# A minibinder interface with a peptidase inhibitor family I36 protein

## The starting design

The starting design is an 81-residue minibinder modelled against a protein of peptidase inhibitor family I36.

Target sequence: MTVRRILRGAAALAFTATAVLTGAAQAQAEGGTWDGCPYGAVCVYPENVTPVNNPHPSHIFYSYGFHRVYNQFGNHWVFNNQYDGAVAELCKSVNTDCTESIPSQQGWYVDMTPINSLHLREHYQ

Starting binder sequence: MKELEKKVKVMLKKDENGKPYLVFKAVVKSEEEIEKVLEIFAEKLEEIGMDEYVEKNANEVGLEVTKNGDTYVVLLFVKLQ

Structure prediction before any mutation:
Amino acid sequence: MTVRRILRGAAALAFTATAVLTGAAQAQAEGGTWDGCPYGAVCVYPENVTPVNNPHPSHIFYSYGFHRVYNQFGNHWVFNNQYDGAVAELCKSVNTDCTESIPSQQGWYVDMTPINSLHLREHYQ
Amino acid sequence: MKELEKKVKVMLKKDENGKPYLVFKAVVKSEEEIEKVLEIFAEKLEEIGMDEYVEKNANEVGLEVTKNGDTYVVLLFVKLQ
Repeated sequence: MTVRRILRGAAALAFTATAVLTGAAQAQAEGGTWDGCPYGAVCVYPENVTPVNNPHPSHIFYSYGFHRVYNQFGNHWVFNNQYDGAVAELCKSVNTDCTESIPSQQGWYVDMTPINSLHLREHYQ
Repeated sequence: MKELEKKVKVMLKKDENGKPYLVFKAVVKSEEEIEKVLEIFAEKLEEIGMDEYVEKNANEVGLEVTKNGDTYVVLLFVKLQ
């Protein structure tokens, strides 16, 4: 209820900090462990776990290529803490049907129920 | 409502100083859907356990709505400490 009033109030008022929010995809402080996810890794957290409160990934992947995941039902945080703009894709098959592409230095909260692998790869322009 | 829920993205990013912030994003086709999306954002905040934080830190919350052709991009930002 109160959170809903705050969001509706924000919608009714002009918000002027747009440039800070839209352009802030790249963080200056790249590097270091992020809520238990080592720098250079892609991490999956348990279902409905918020990483700041439970910084213990269930999966940690480092190398490029496809990595199998099993029985990841429901919503999971997936952190892409890779360097050099590397990408993490969520794929419905073991090596195909990739539906989400997570840029480096971002965490996404996604339904992993249909997901059977993560594809770590170099970025492309 | 169900179709809109599938279109909502919830992300965690870092600002230029390395401070984390949440981003909730949806692309909708009408102004009426904006109100529905705000309800979904609130539900997602509750699900991830950030509703009390937003209630106590309303000044750390921002919303942007941008018209892009026939669609609206709705962005909710929550700065974390």

Binder strand 1 pairs with a target strand through backbone hydrogen bonds from V10 to target Y109 and from L12 to target G107. Its side chains meet an aromatic surface formed by target W34, W77, F79, W108 and Y109. Binder helices 2 and 3 and strands 3 and 4 lie against the target's N-terminal helix, where binder glutamates pair with target R4 and R8.

All structures and effects described here come from computation, and none has been measured. Each variant is built on the current lead, the best design so far, and compared with it. Swaps always refer to binder residues.

## Strand 1 and helix 3

L12M replaces a leucine that rests against target W34, W77, F79 and G107. The swap is predicted to make the binder tighter than the starting design, and it is carried forward. M12 keeps the same neighbors and the backbone hydrogen bond. The contacts alone do not explain the gain, though a flexible, unbranched side chain may fit better among the rings.

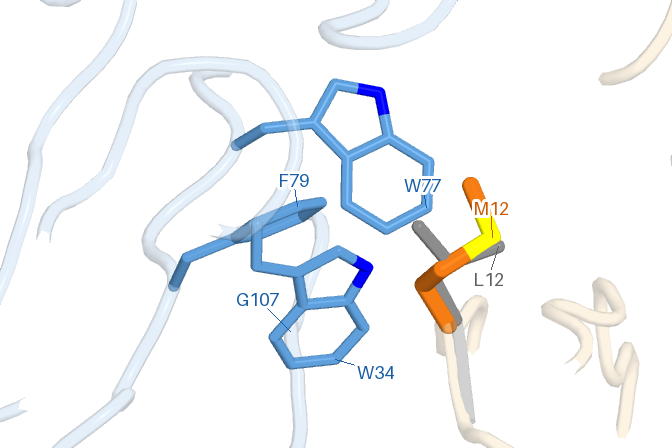
L12M is shown with the old side chain in gray, the new one in orange, and target W34, W77, F79 and G107 in blue. In every panel, a dashed line is a polar contact in that particular model; a bond that most other predictions lack is treated as absent in the text.

The next variant combines F24L in strand 2 with M50L and E52K in helix 3. Only M50 reaches the target, grazing its T50, V52 and N53. Swapping in all three is expected to give a stronger binder, and this variant becomes the current lead. None of the new residues makes a lasting target contact, so the benefit may be indirect and cannot be assigned to one swap.

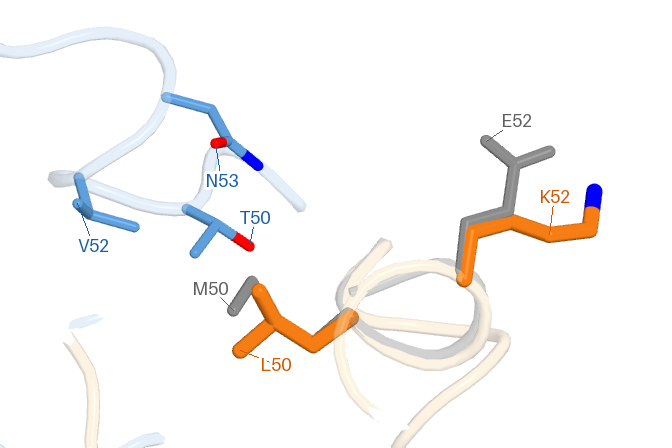
M50L and E52K are shown with target T50, V52 and N53.

## Helix 2 and strand 3

L45I in helix 2 comes with G62W and E64A in strand 3. Beforehand, L45 lies against target L7, G62 has no stable partner, and E64 skims target A14 and L21. The combination is computed to be affinity-neutral and is not kept. I45 adds target V3 and W62 meets target L21, but binder L38, D51 and E55 lose interactions with the target helix. These changes may offset each other.

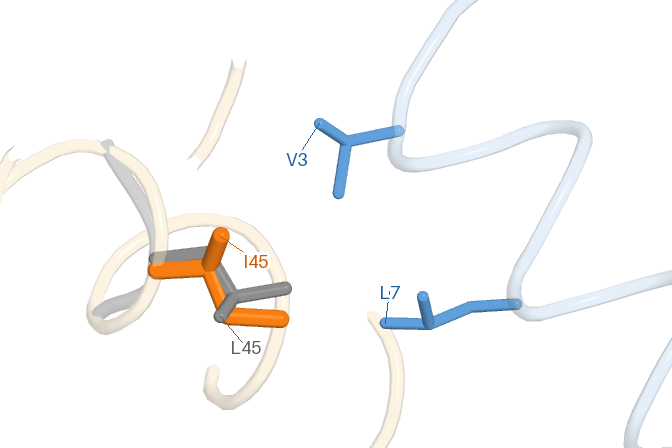
L45I is shown with target V3 and L7.

E64A is then tested alone, removing the glutamate near target A14 and L21. Once it is introduced, the modelled binder is neither tighter nor weaker, and the lead stands. A64 settles against target L21, while binder M12 loses its packing against target G107. The carboxylate appears to contribute little.

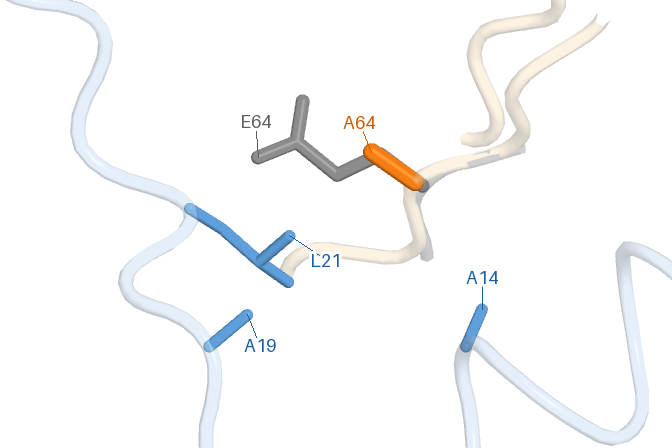
E64A is shown with target A14, A19 and L21.

K44P, L45F and E46Y alter consecutive residues of helix 2. K44 has no persistent target contact, L45 touches target L7, and E46 forms a salt bridge with target R4. Together the swaps are predicted to make the binder far looser than the current lead, and they are dropped. Y46 cannot replace the salt bridge, F45 shifts to target V3, and binder E47 loses its hydrogen bond to target N75. Proline may also distort the helix, but the individual effects are not separable.

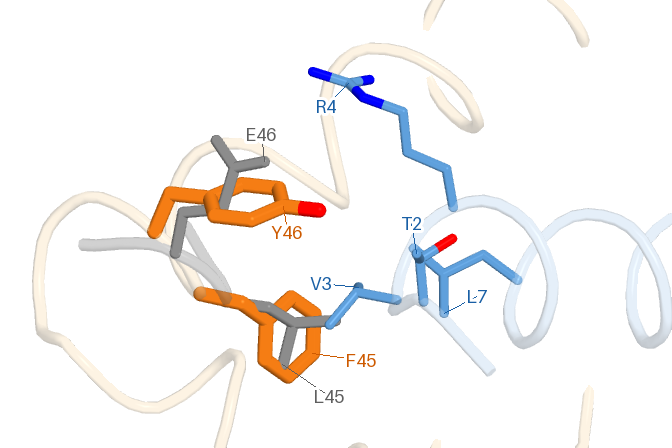
E46Y and L45F are shown with target T2, V3, R4 and L7.

M11L, N17Y and L63V change, respectively, a strand 1 residue on target W108, a loop residue brushing target A29, and a strand 3 residue on target A10 and A11. Swapping them in is expected to leave an equally good binder, so the lead is unchanged. Each new residue keeps its predecessor's partners, which suggests that positions 11 and 63 accept other hydrophobic shapes.

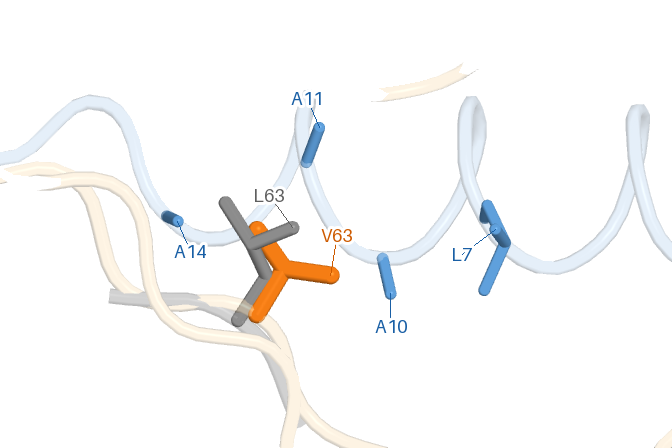
L63V is shown with target L7, A10, A11 and A14.

## The target's aromatic surface

V10I and K13T in strand 1 accompany V54Y in helix 3. In the lead, V10 sits against target W77 and Y109, K13 against target Q106, and V54 against target V3 and I6. This variant is computed to reduce affinity and is set aside. I10 preserves the valine's contacts, T13 only grazes the target, and Y54 extends to target L7. Weaker packing at position 13 or crowding at 10 or 54 could be responsible.

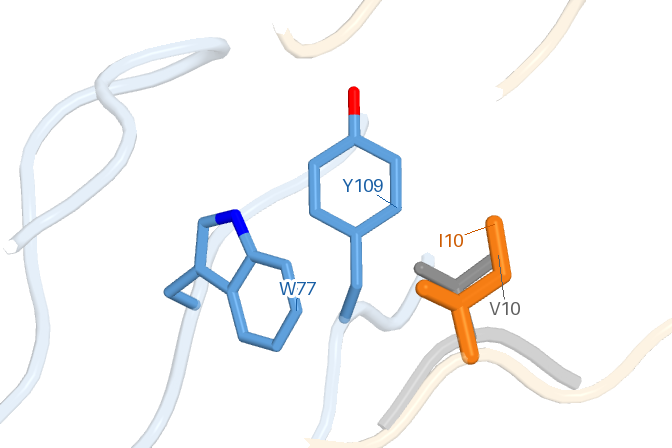
V10I is shown with target W77 and Y109.

L22D replaces a strand 2 leucine that leans on target W77. With it in place, the binder becomes much weaker in the prediction, and leucine stays. D22 hardly reaches the indole ring, and new contacts from binder D15 and I48 do not compensate. The likely cost is the loss of nonpolar packing and the placement of a charge beside a hydrophobic surface.

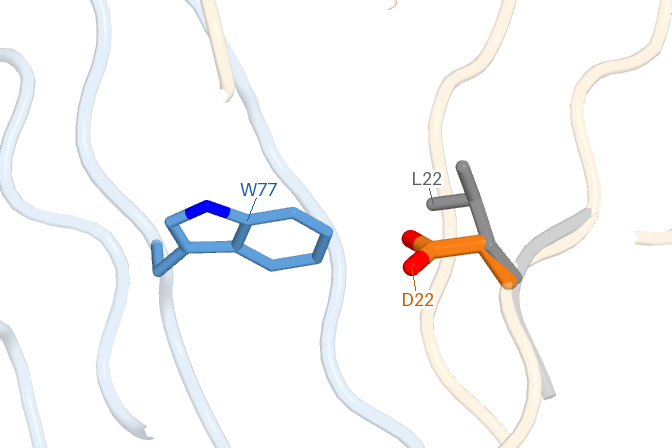
L22D is shown with target W77.

V10F enlarges the valine that contacts both target W77 and Y109. It is predicted to make the binder far looser than the current lead and is discarded. F10 retains its packing and backbone hydrogen bond with target Y109 but loses target W77. A phenyl ring is probably too large to sit where valine and isoleucine reach both aromatics.

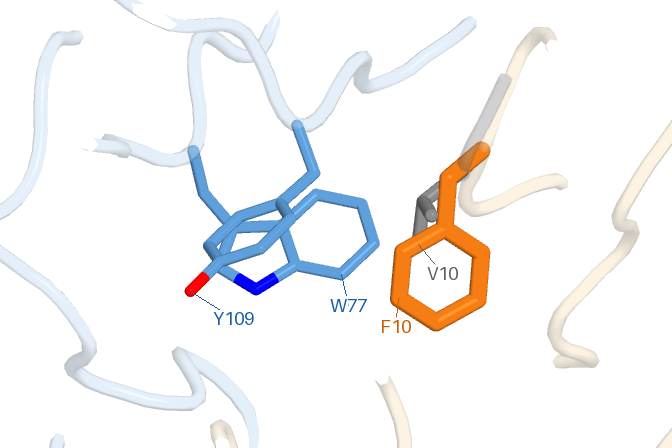
V10F is shown with target W77 and Y109.

M11Y, K13I and L76M replace residues that lie against target W108, Q106 and L7, respectively. These swaps are expected to leave binding about as strong as before and are not adopted. All three new side chains keep the same partners. Position 13 therefore seems not to need a charge, as isoleucine may stand in for the aliphatic part of lysine.

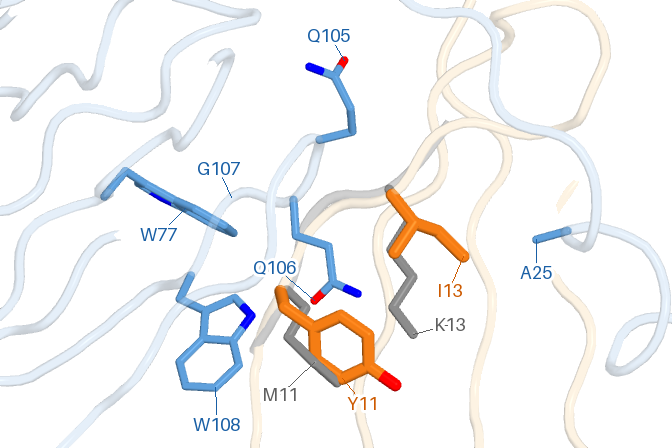
M11Y and K13I are shown with target residues including Q106, G107 and W108.

## The acidic face of helix 2

E39D shortens a glutamate that lies along target R4 and forms a salt bridge with it. In the modelled complex the change is affinity-neutral, and E39 remains. D39 pairs with target R8 instead, so one charge pair plausibly substitutes for the other.

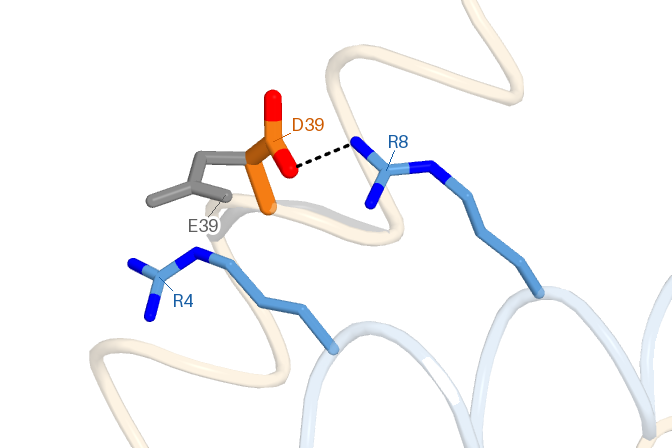
E39D is shown with target R4 and R8.

E43D makes the same change one turn along, where the glutamate only brushes target R4. Once it is introduced, predicted binding weakens, and the swap is rejected. Yet D43 gains a salt bridge with target R4, and binder E39 gains one with target R8. These contacts do not explain the loss, although aspartate's lower helix propensity might matter more here than at position 39.

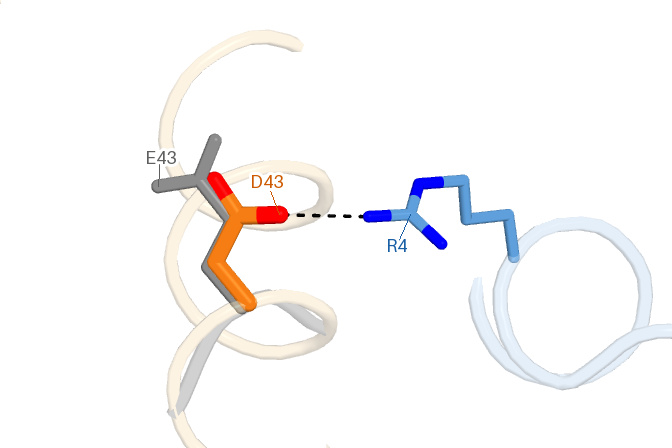
E43D is shown with target R4.

## Strand 2 and the surface facing the target helix

Y21L replaces a strand 2 tyrosine that has no sustained contact with the target. The swap is predicted to make the binder far looser than the current lead, so tyrosine is retained. The new leucine also lacks a target partner, but packing is lost between binder M12 and target G107, binder L22 and target W77, and binder L38 and target R8. The tyrosine may support the fold that positions these residues.

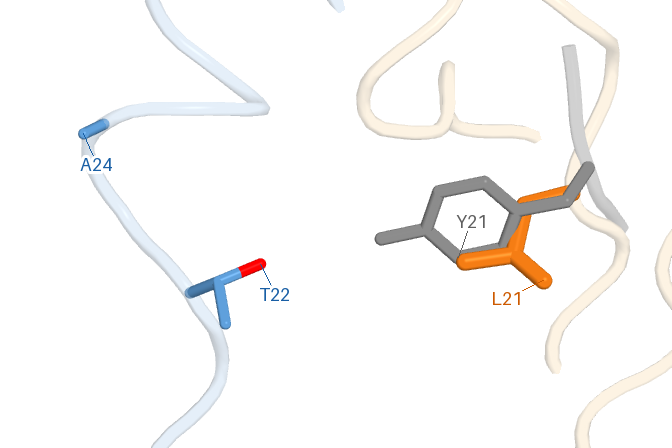
Y21L is shown with target T22 and A24.

V23E, L45I and V54A are introduced together. V23 does not steadily engage the target, whereas L45 contacts target L7 and V54 contacts target V3 and I6. Swapping in this set is expected to give a stronger binder, and it becomes the current lead. E23 remains without a partner, I45 moves to target V3, A54 makes only glancing contact, and binder K9 now rests on target W108. A smaller residue at 54 may let the partners settle differently, but no swap is isolated, and L45I also appears in an earlier neutral variant.

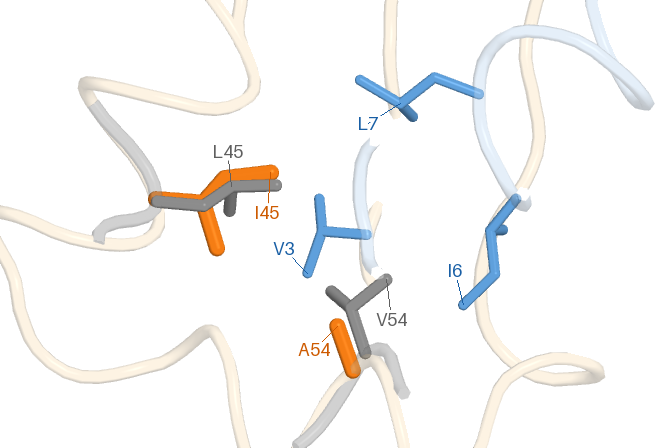
V54A and L45I are shown with target V3, I6 and L7.

D51E and K56F in helix 3 are combined with E64A. In this lead, D51 skims target V3, K56 has no regular partner, and E64 lies against target T22. The variant is computed to be affinity-neutral and is not carried forward. E51 and F56 remain peripheral, A64 only grazes target T16 and A17, and binder A58 loses target I6. The lost contacts appear to matter little.

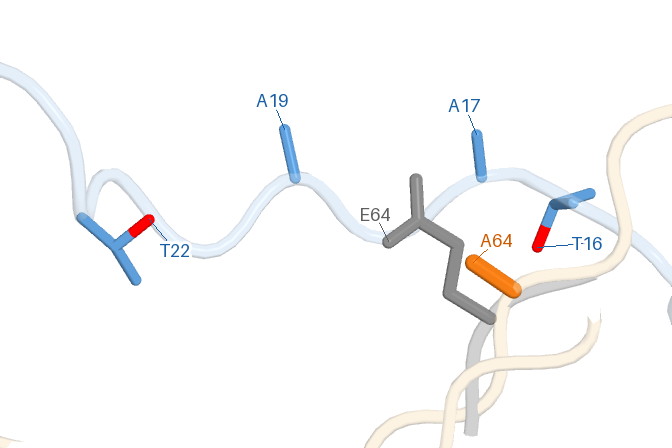
E64A is shown with target T16, A17, A19 and T22.

N59D, G62W and E64A alter a loop and strand 3. Of the original residues, only E64 holds a target contact, with T22. With these swaps the modelled binder becomes neither tighter nor weaker, and the lead stands. W62 reaches target V20, while D59 and A64 have no stable partners. Gains at binder K14 and E55 may balance the loss of packing between binder K9 and target W108.

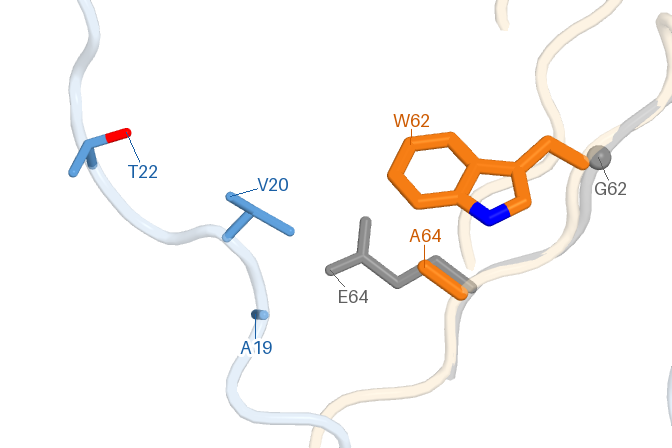
E64A and G62W are shown with target A19, V20 and T22.

## The final complex

The best design carries L12M, V23E, F24L, L45I, M50L, E52K and V54A. It is predicted to bind far better than the starting design, and its interface is modelled with confidence.

Final binder sequence: MKELEKKVKVMMKKDENGKPYLELKAVVKSEEEIEKVLEIFAEKIEEIGLDKYAEKNANEVGLEVTKNGDTYVVLLFVKLQ

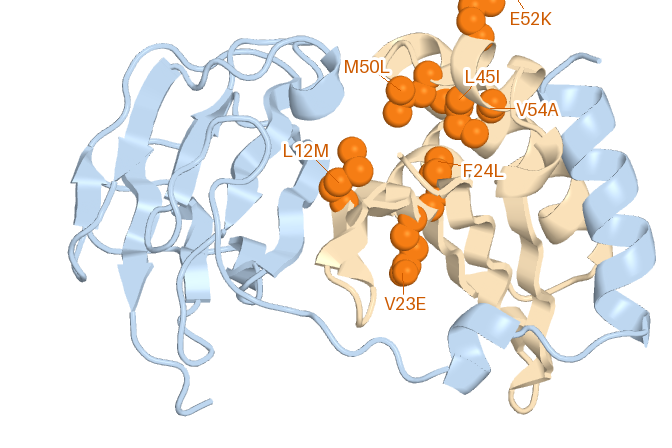
The whole final complex is shown with the target in pale blue, the binder in pale orange, and side chains that differ from the start as orange spheres.

## What the target wants from a binder

The predictions favor a binder strand that hydrogen-bonds to the backbone of target G107 and Y109, with well-sized hydrophobic side chains around target W77. On the binder, that means valine at 10, methionine in preference to leucine at 12, and leucine at 22. Tyrosine at 21 is also favored, probably as structural support. Binder positions 11, 13, 63 and 76 appear to accept other largely nonpolar side chains, and 64 does not need its glutamate.

Along the target's N-terminal helix, the favored design places binder E39 and E46 against target R4, and aliphatic side chains at binder 45, 58, 61, 63 and 76 against target V3, I6, L7, A10 and A11. The predictions argue against phenylalanine at binder 10, leucine at 21, and aspartate at 22 or 43. Proline in helix 2, threonine at 13, isoleucine at 10 and aromatics at 45, 46 or 54 also merit caution, although they are tested only in combinations.